User: An exposed phenylalanine stands out on a strand of my target, a YkgJ family cysteine cluster protein from Chloroflexota. I have an 83-residue minibinder for it.

Target: MGYIKDGLTPEAASSICIDRCRAQCCRGPLLLSLSEEEKLTFDRKANDMNRPLRTIPFARSWIVKFEDHQGDCCPMLDMESMKCLIYDDRPIQCKEFPSRPIKGCEISCD

Starting binder: GSLSASEFIDELLRVMQEALPDDLAEEMLGRLMNVISSSDFDAFLRRLREKAPSEDAERVINFFRENPDGERIMREQAYNQHR

A model of the two together, with the target as the first chain:
């Protein structure tokens, strides 16, 4: 689990992210690293939802560049609701977010 | 720098994968994706010099020298994710 303030459940942190930060962690020129298992899940989910997905092989991982996708956003972000379409199946990088204390982030430890 | 941030990332990935063995390349990219300060970037450089042969480390370091905006690009990527 990431650096979430004491007393916040993952659900409460997600609600704050949607309502106050507008899913900033899924928007902009960001990189997401996927393991082989996570890449297979992404491929399956993207195909099931008919959403374009581009990945770049790197060593034993695959990199998703948000800038390669519509809106410079994570391909799994629903731009209408600002919710992750695969929230329960998020890769470890997203599950461990924030990976460090973030000054100014409402869900982050100080 | 003449490269866009996206082009810089593409070239960085190529240079690192060519210069470093897979396990080290993954570790080093992970560090770069978490650079939010200049001290984080300095730690990345120190780890790279520690773990890679000089020639291989210098290929990656020279790429950053040739692309002086590179540290800023990595900080902005990580900062935006952690905002």
């Amino acid at each position: 689990m990431g650096y979430i303030k004491d007393g916040l459940t993952p659900e409460a942190a997600s609600s704050i992210c949607i309502d106050r930060c507008r899913a900033q962690c899924c928007r902009g020129p960001l990189l997401l690293s996927l393991s082989e298992e996570e890449k297979l899940t992404f491929d399956r989910k993207a195909n099931d939802m008919n959403r374009p997905l581009r990945t770049i092989p790197f060593a034993r991982s695959w990199i998703v560049k948000f800038e390669d996708h519509q809106g410079d956003c994570c391909p799994m972000l629903d731009m209408e609701s600002m919710k992750c379409l695969i929230y329960d199946d998020r890769p470890i990088q997203c599950k461990e977010f924030p990976s460090r204390p973030i000054k100014g982030c409402e869900i982050s430890c100080d | 720098g003449s490269l866009s941030a996206s082009e810089f990332i593409d070239e960085l990935l190529r240079v690192m994968q060519e210069a470093l063995p897979d396990d080290l390349a993954e570790e080093m990219l992970g560090r770069l994706m978490n650079v939010i300060s200049s001290s984080d970037f300095d730690a990345f450089l120190r780890r790279l010099r520690e773990k890679a042969p000089s020639e291989d480390a210098e290929r990656v370091i020279n790429f950053f020298r040739e692309n002086p905006d590179g540290e800023r690009i990595m900080r902005e990527q990580a900062y935006n994710q952690h905002r």

How do they meet?

Expert: The complexes and binding outcomes here are all computed, not measured. Binder helices 1 and 2 surround that phenylalanine, target F58, and cover target L31 and I63. Binder acids pair with target K65, R60 and R100, while the binder's C-terminal end reaches target P29, L30, F97 and I102.

User: Binder I9 rests on target L31 and K65, binder Q81 on target F97, and binder R83 grazes target Q24. Do I9V, Q81W and R83L improve complementarity?

Expert: Yes, predicted binding improves, and this mutant becomes the running best. The valine keeps both contacts, the tryptophan only brushes target L30, and the leucine has no steady partner. These contacts don't explain the gain.

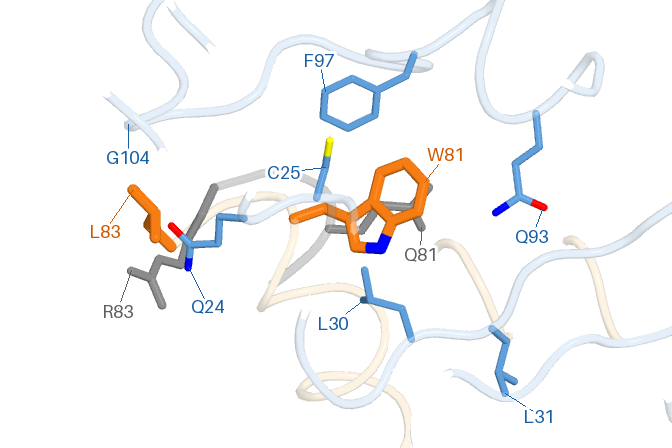
Q81W and R83L near target Q24, L30 and F97, with old side chains gray, new ones orange and target residues blue. Dashes in these pictures mark polar contacts in a single prediction; the text goes by what most predictions agree on, which may be fewer bonds.

User: Binder L29 lies against target F58 and I63, binder N34 hydrogen-bonds to target S99 and R100, and binder D40 pairs with that arginine. Would L29Y, N34A and D40E change binding?

Expert: No, predicted binding is essentially the same, so the running best stays. The tyrosine keeps leucine's partners, while the alanine and glutamate only skim target R100. The old polar links may contribute little.

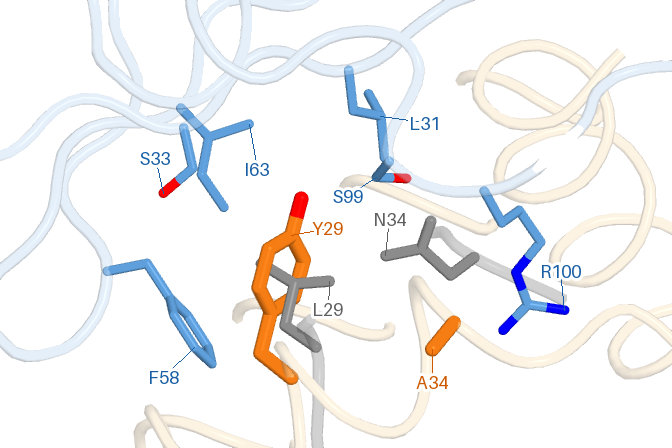
L29Y and N34A with target F58, I63, S99 and R100.

User: What would you expect from Q17K, E26H and H82V? Binder Q17 contacts target F58 and A59, binder E26 bonds to target R60 and S61, and binder H82 grazes target K103.

Expert: Expect weaker binding. The valine meets target I102, but the lysine loses the hydrogen bond to target A59, and the histidine loses glutamate's hydrogen bonds and salt bridge. Releasing that target loop is a plausible cause, though no edit is isolated.

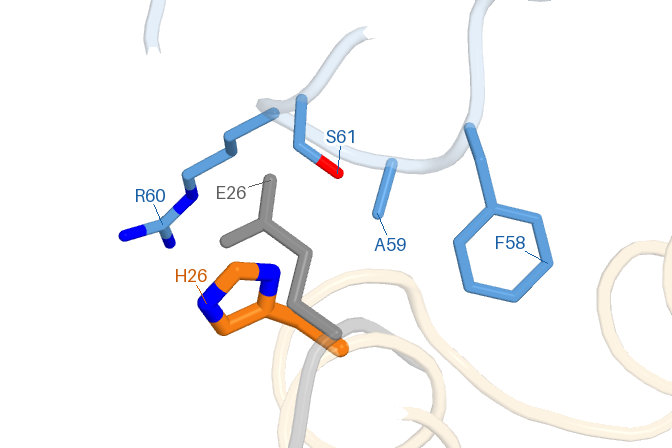
E26H beside target F58, A59, R60 and S61.

User: Binder N34 bonds to target S99 and R100, while binder N80 has no steady partner. True or false: N34E with N80R would boost affinity.

Expert: False; predicted affinity stays level, and neither edit is kept. The glutamate retains only the backbone bond to target R100, and the arginine reaches target G28 and P29. A backbone bond probably tolerates some side-chain variety.

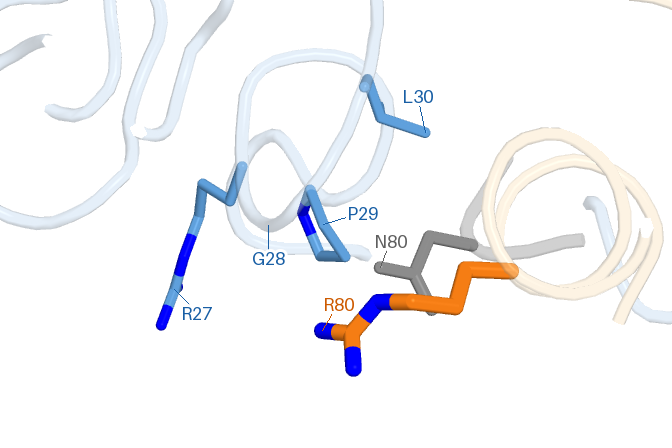
N80R with target R27, G28, P29 and L30.

User: Binder A5 has no lasting contact, and binder I36 leans on target R100. Do A5H and I36G improve the fit?

Expert: Yes, modelled binding improves, and both edits join the running best. The histidine settles against target P29 and hydrogen-bonds to target E67, while the glycine hardly reaches target R100. The new foothold may be responsible, though glycine could also relax the binder's loop.

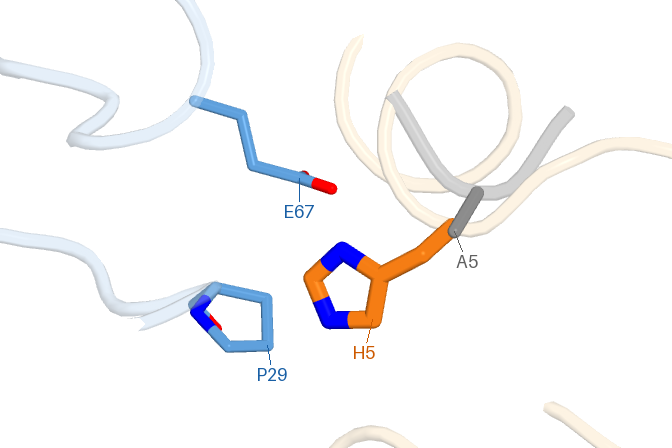
A5H beside target P29 and E67.

User: Binder Q17 touches target F58 and bonds to target A59's backbone; binder A78 skims target R100 and I102. Would Q17A with A78E bind any differently?

Expert: No, essentially no differently in the prediction, so the running best stands. The alanine still touches target F58, and the glutamate forms a salt bridge with target R100. That may offset the lost hydrogen bond, or neither may matter much.

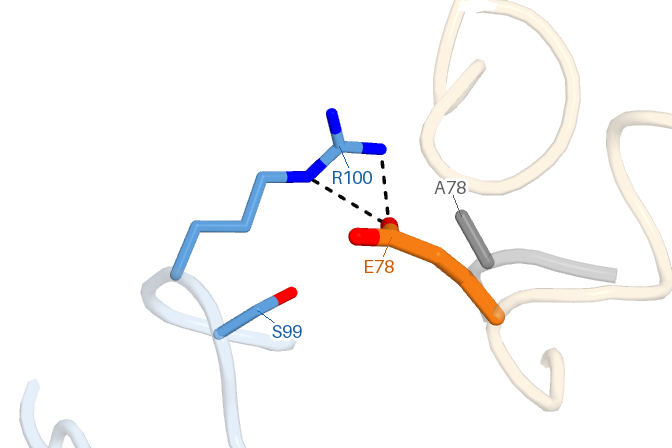
A78E beside target S99 and R100.

User: Binder V35 grazes target R100, and binder R72 has no steady partner. What should I expect from V35A and R72E?

Expert: Expect stronger binding, probably; both edits enter the running best. Neither new residue holds the target, but binder S6 gains contact with target E67 and binder M33 with target S33, while binder N34 releases target S99. The benefit seems indirect, perhaps from altered seating.

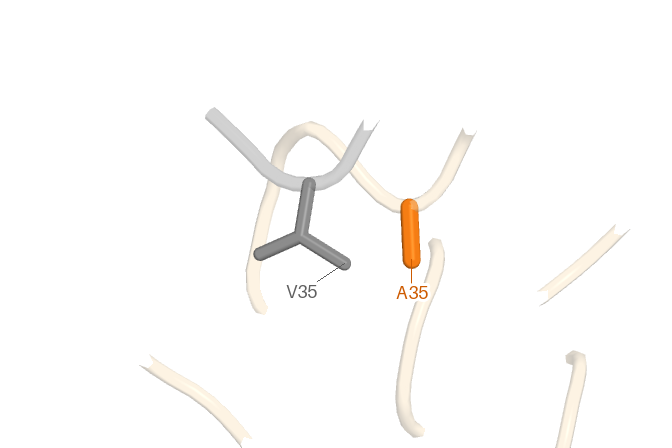
V35A, with no target residue near enough to draw.

User: Binder A25 touches target F58, and binder E26 hydrogen-bonds to target R60 and S61. True or false: A25H with E26Q would raise affinity.

Expert: False; computed affinity holds level, and the running best is unchanged. The histidine lies against target F58, and the glutamine keeps both hydrogen bonds. This suggests binder position 26 needs hydrogen bonding more than charge.

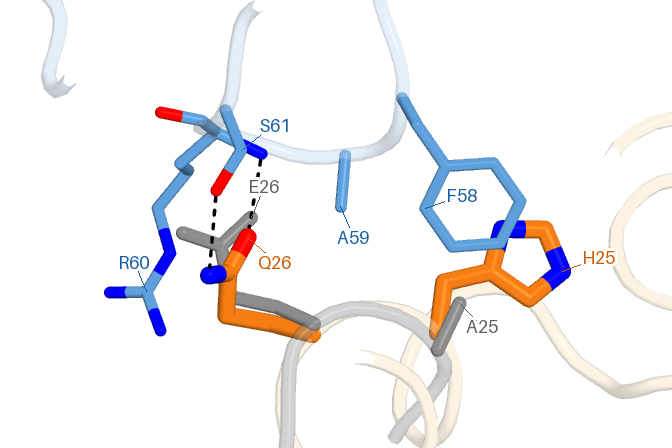
E26Q and A25H with target F58, A59, R60 and S61.

User: Binder D23 pairs with target R60, and binder H82 now contacts target Q24, P29 and L30. Do D23E and H82Q improve complementarity?

Expert: No, predicted binding worsens. The glutamate loses the salt bridge despite keeping the charge, and the glutamine finds no stable partner. Either the shorter acid's geometry or the histidine ring's packing could be what is missed.

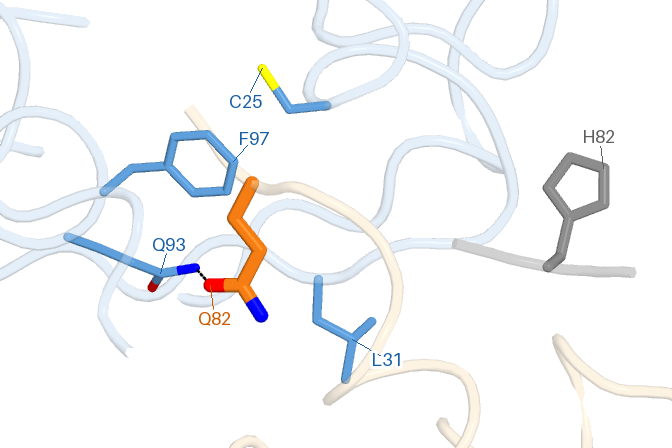
H82Q near target C25, L31, Q93 and F97, with the old binder overlaid on the new pose.

User: Binder A25 touches target F58, and binder M33 touches target L31 and S33. Binder W81 now nestles among target C21, Q24, C25, F97, I102, G104 and C105. Would A25V, M33L and W81N alter binding?

Expert: Yes, this mutant is predicted to bind far more weakly. The valine keeps its contact, the leucine loses target S33, and the asparagine only brushes target L30 and F97. Emptying the cysteine-rich pocket is a likely cost, although the other edits may contribute.

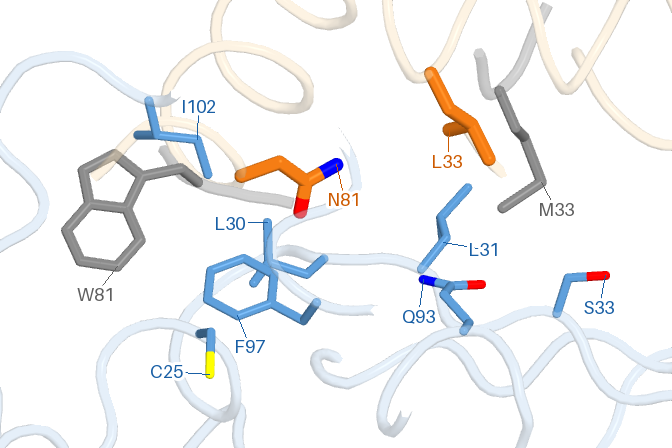
W81N and M33L with target C25, L31, S33, F97 and I102.

User: Binder H5 hydrogen-bonds to target P29 and E67, and binder A25 faces target F58. What would you expect from H5Y and A25Y?

Expert: Expect much weaker binding. No reliable pose emerges, so the new contacts are unknown. Tyrosine may fail to reproduce histidine's bonding geometry, but that is conjecture.

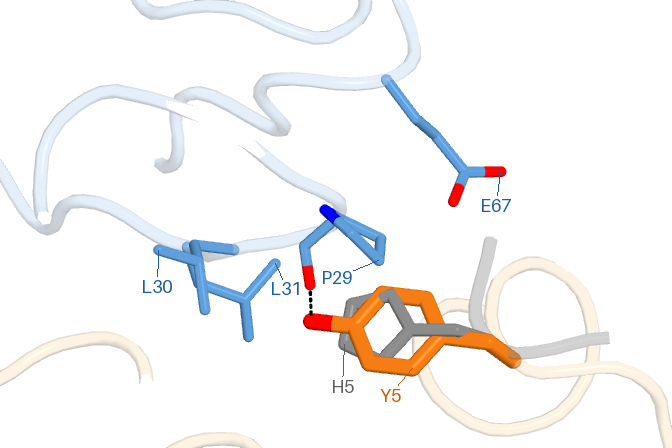
H5Y with target P29, L30, L31 and E67.

User: Binder S6 bonds to target K65 and E67, with binder A25 still on target F58. True or false: S6T and A25I would boost affinity.

Expert: False; predicted affinity goes down. Both keep their partners, but a backbone bond to target K65 disappears, as do binder Q17's bond to target A59 and binder D23's bridge to target R60. Threonine and isoleucine branch near the backbone, which may sit awkwardly in these helices.

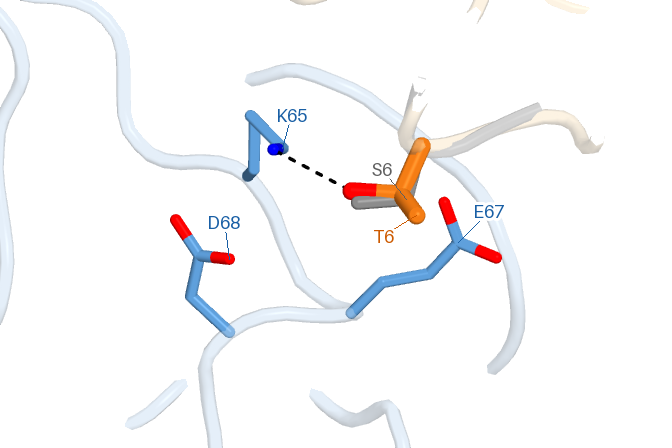
S6T beside target K65, E67 and D68.

User: Binder L13 covers target I56, F58 and I63, binder D22 touches target A59, and binder Q77 bonds to target L31's backbone. Do L13I, D22T and Q77L improve the fit?

Expert: No, modelled binding worsens sharply, and the pose shifts. The isoleucine keeps the same partners and the threonine adds target R60. The leucine lies against target L30 and L31, but its side chain cannot hydrogen-bond, which may loosen binder helix 5.

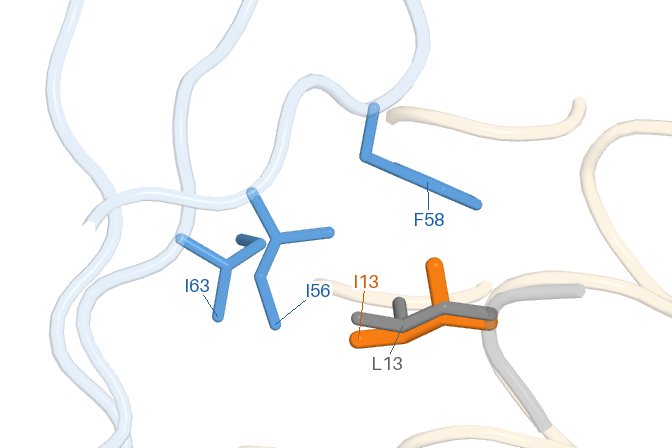
L13I against target I56, F58 and I63.

User: Binder E76 skims target L30, beside binder Q77's bond to target L31. Would E76V with Q77H bind differently?

Expert: Yes, more weakly, by prediction. The valine makes only glancing contact. The new histidine bonds to target P29 and E67, while binder H5 loses its bonds to both, so the two histidines appear to compete.

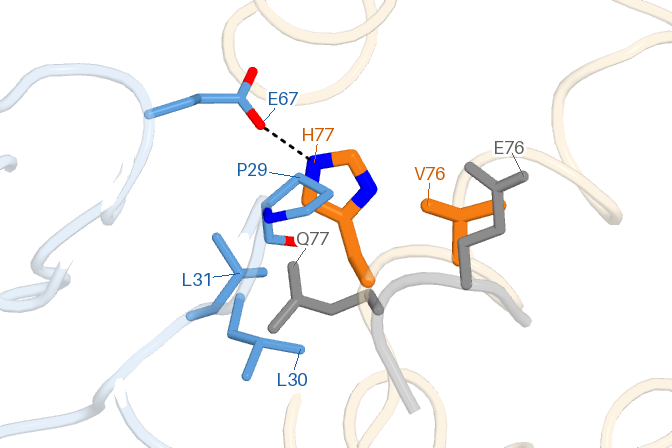
Q77H and E76V near target P29, L30, L31 and E67, with the old binder superimposed on the new pose.

User: Binder L29 contacts target F58 and I63, and binder Y79 rests on target R100 and I102. What should I expect from L29P and Y79A?

Expert: Expect far weaker binding. The proline keeps both partners, while the alanine loses touch with the target. Proline probably strains binder helix 2, and removing the ring costs packing, but their shares can't be separated.

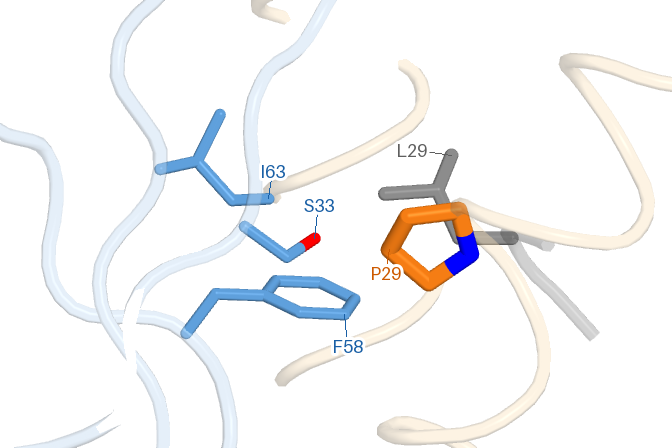
L29P near target S33, F58 and I63, with the old binder placed on the new pose.

User: Binder S6 bonds to target K65 and E67, binder D10 pairs with that lysine, and binder D22 touches target A59. True or false: S6F, D10K and D22E would raise affinity.

Expert: False; computed affinity falls steeply. The new lysine pairs with target D68 and the glutamate with target R60, but the phenylalanine merely grazes target K65. The new salt bridges apparently cannot replace helix 1's original polar network.

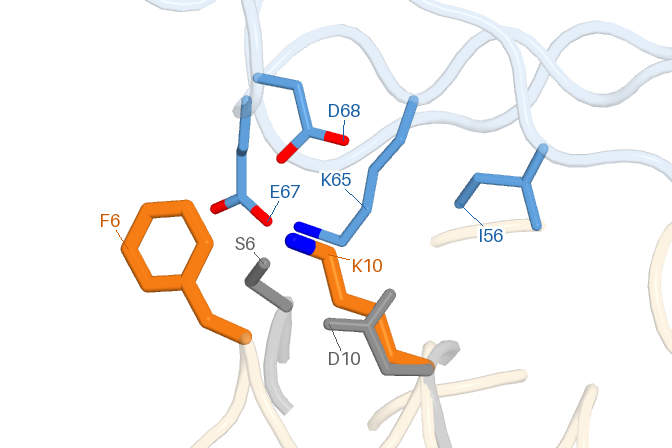
S6F and D10K with target I56, K65, E67 and D68.

User: Binder D23 pairs with target R60, and binder A25 meets target F58. Do D23N and A25T improve complementarity?

Expert: No, predicted binding worsens greatly. The threonine still touches target F58, but the neutral asparagine has no steady partner. Losing the salt bridge, as with D23E, may combine with unfavorable branching at binder position 25.

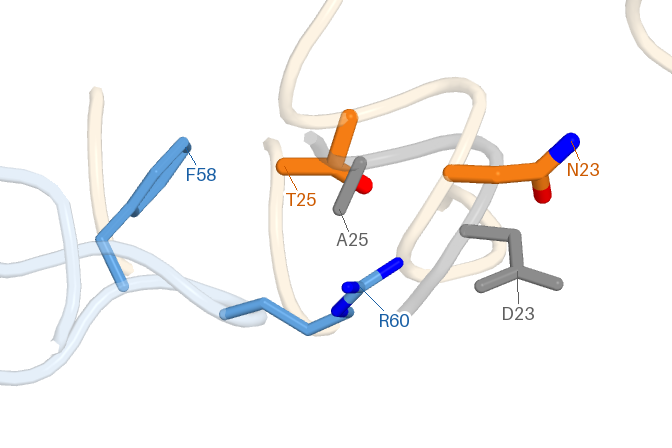
A25T and D23N beside target F58 and R60.

User: Binder E26 bonds to target R60 and S61, binder A78's backbone bonds to target R100, and binder Y79 covers target R100 and I102. Would E26T, A78I and Y79L change binding?

Expert: Yes, it is modelled as weaker. All three new residues make only faint contact. Threonine is probably too short to bond with the target loop, and the other two may unseat binder helix 5.

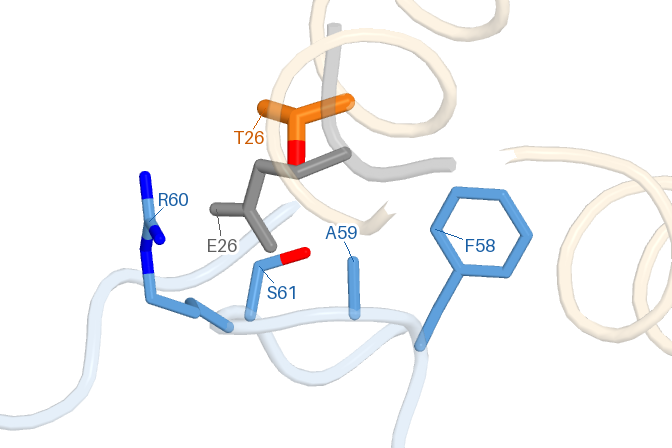
E26T with target F58, A59, R60 and S61.

User: Binder Y79 lies on target R100 and I102, and binder W81 fills the target's cysteine-rich pocket. What would you expect from Y79F and W81Y?

Expert: Expect weaker binding, likely. The phenylalanine just brushes target I102, and the new tyrosine contacts only target C25 and L30. Aromatic character alone seems insufficient: the original hydroxyl, the larger indole, or both may matter.

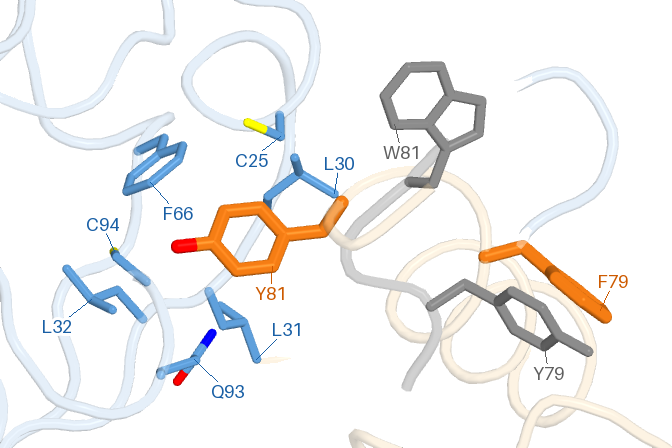
W81Y and Y79F with target C25, L30, L31 and Q93.

User: Which design comes out best?

Expert: The one carrying A5H, I9V, V35A, I36G, R72E, Q81W and R83L. It is predicted to bind far better than the start, with a confidently modelled interface.

Final binder: GSLSHSEFVDELLRVMQEALPDDLAEEMLGRLMNAGSSSDFDAFLRRLREKAPSEDAERVINFFRENPDGEEIMREQAYNWHL

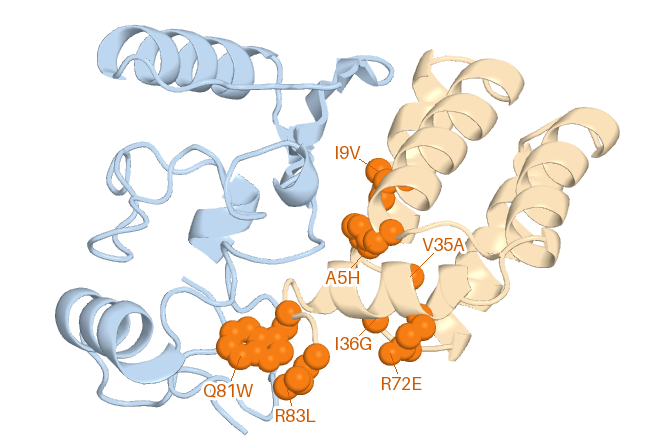
The final complex, with the target pale blue, the binder pale orange and side chains that differ from the start as orange spheres.

User: What does this target want from a binder?

Expert: The edits come in groups, so individual preferences are inferences. The predictions favor hydrophobic binder residues at 9, 13, 16, 29 and 33, covering target L31, F58 and I63. Around that core, they favor binder H5, S6 and D10 facing target P29, K65 and E67, binder D23 pairing with target R60, and glutamate or glutamine at binder position 26. Near the C-terminus, they favor binder Q77 bonding to the target backbone, binder Y79 over target R100 and I102, binder W81 in the cysteine-rich pocket, and binder H82 against target P29 and L30.

Binder positions 17, 34 and 40 look tolerant, and position 25 accepts alanine or histidine. The predictions disfavor mutants with valine, isoleucine, threonine or tyrosine there, proline within helix 2, a smaller replacement for the tryptophan, or new salt bridges gained at the expense of helix 1's polar network.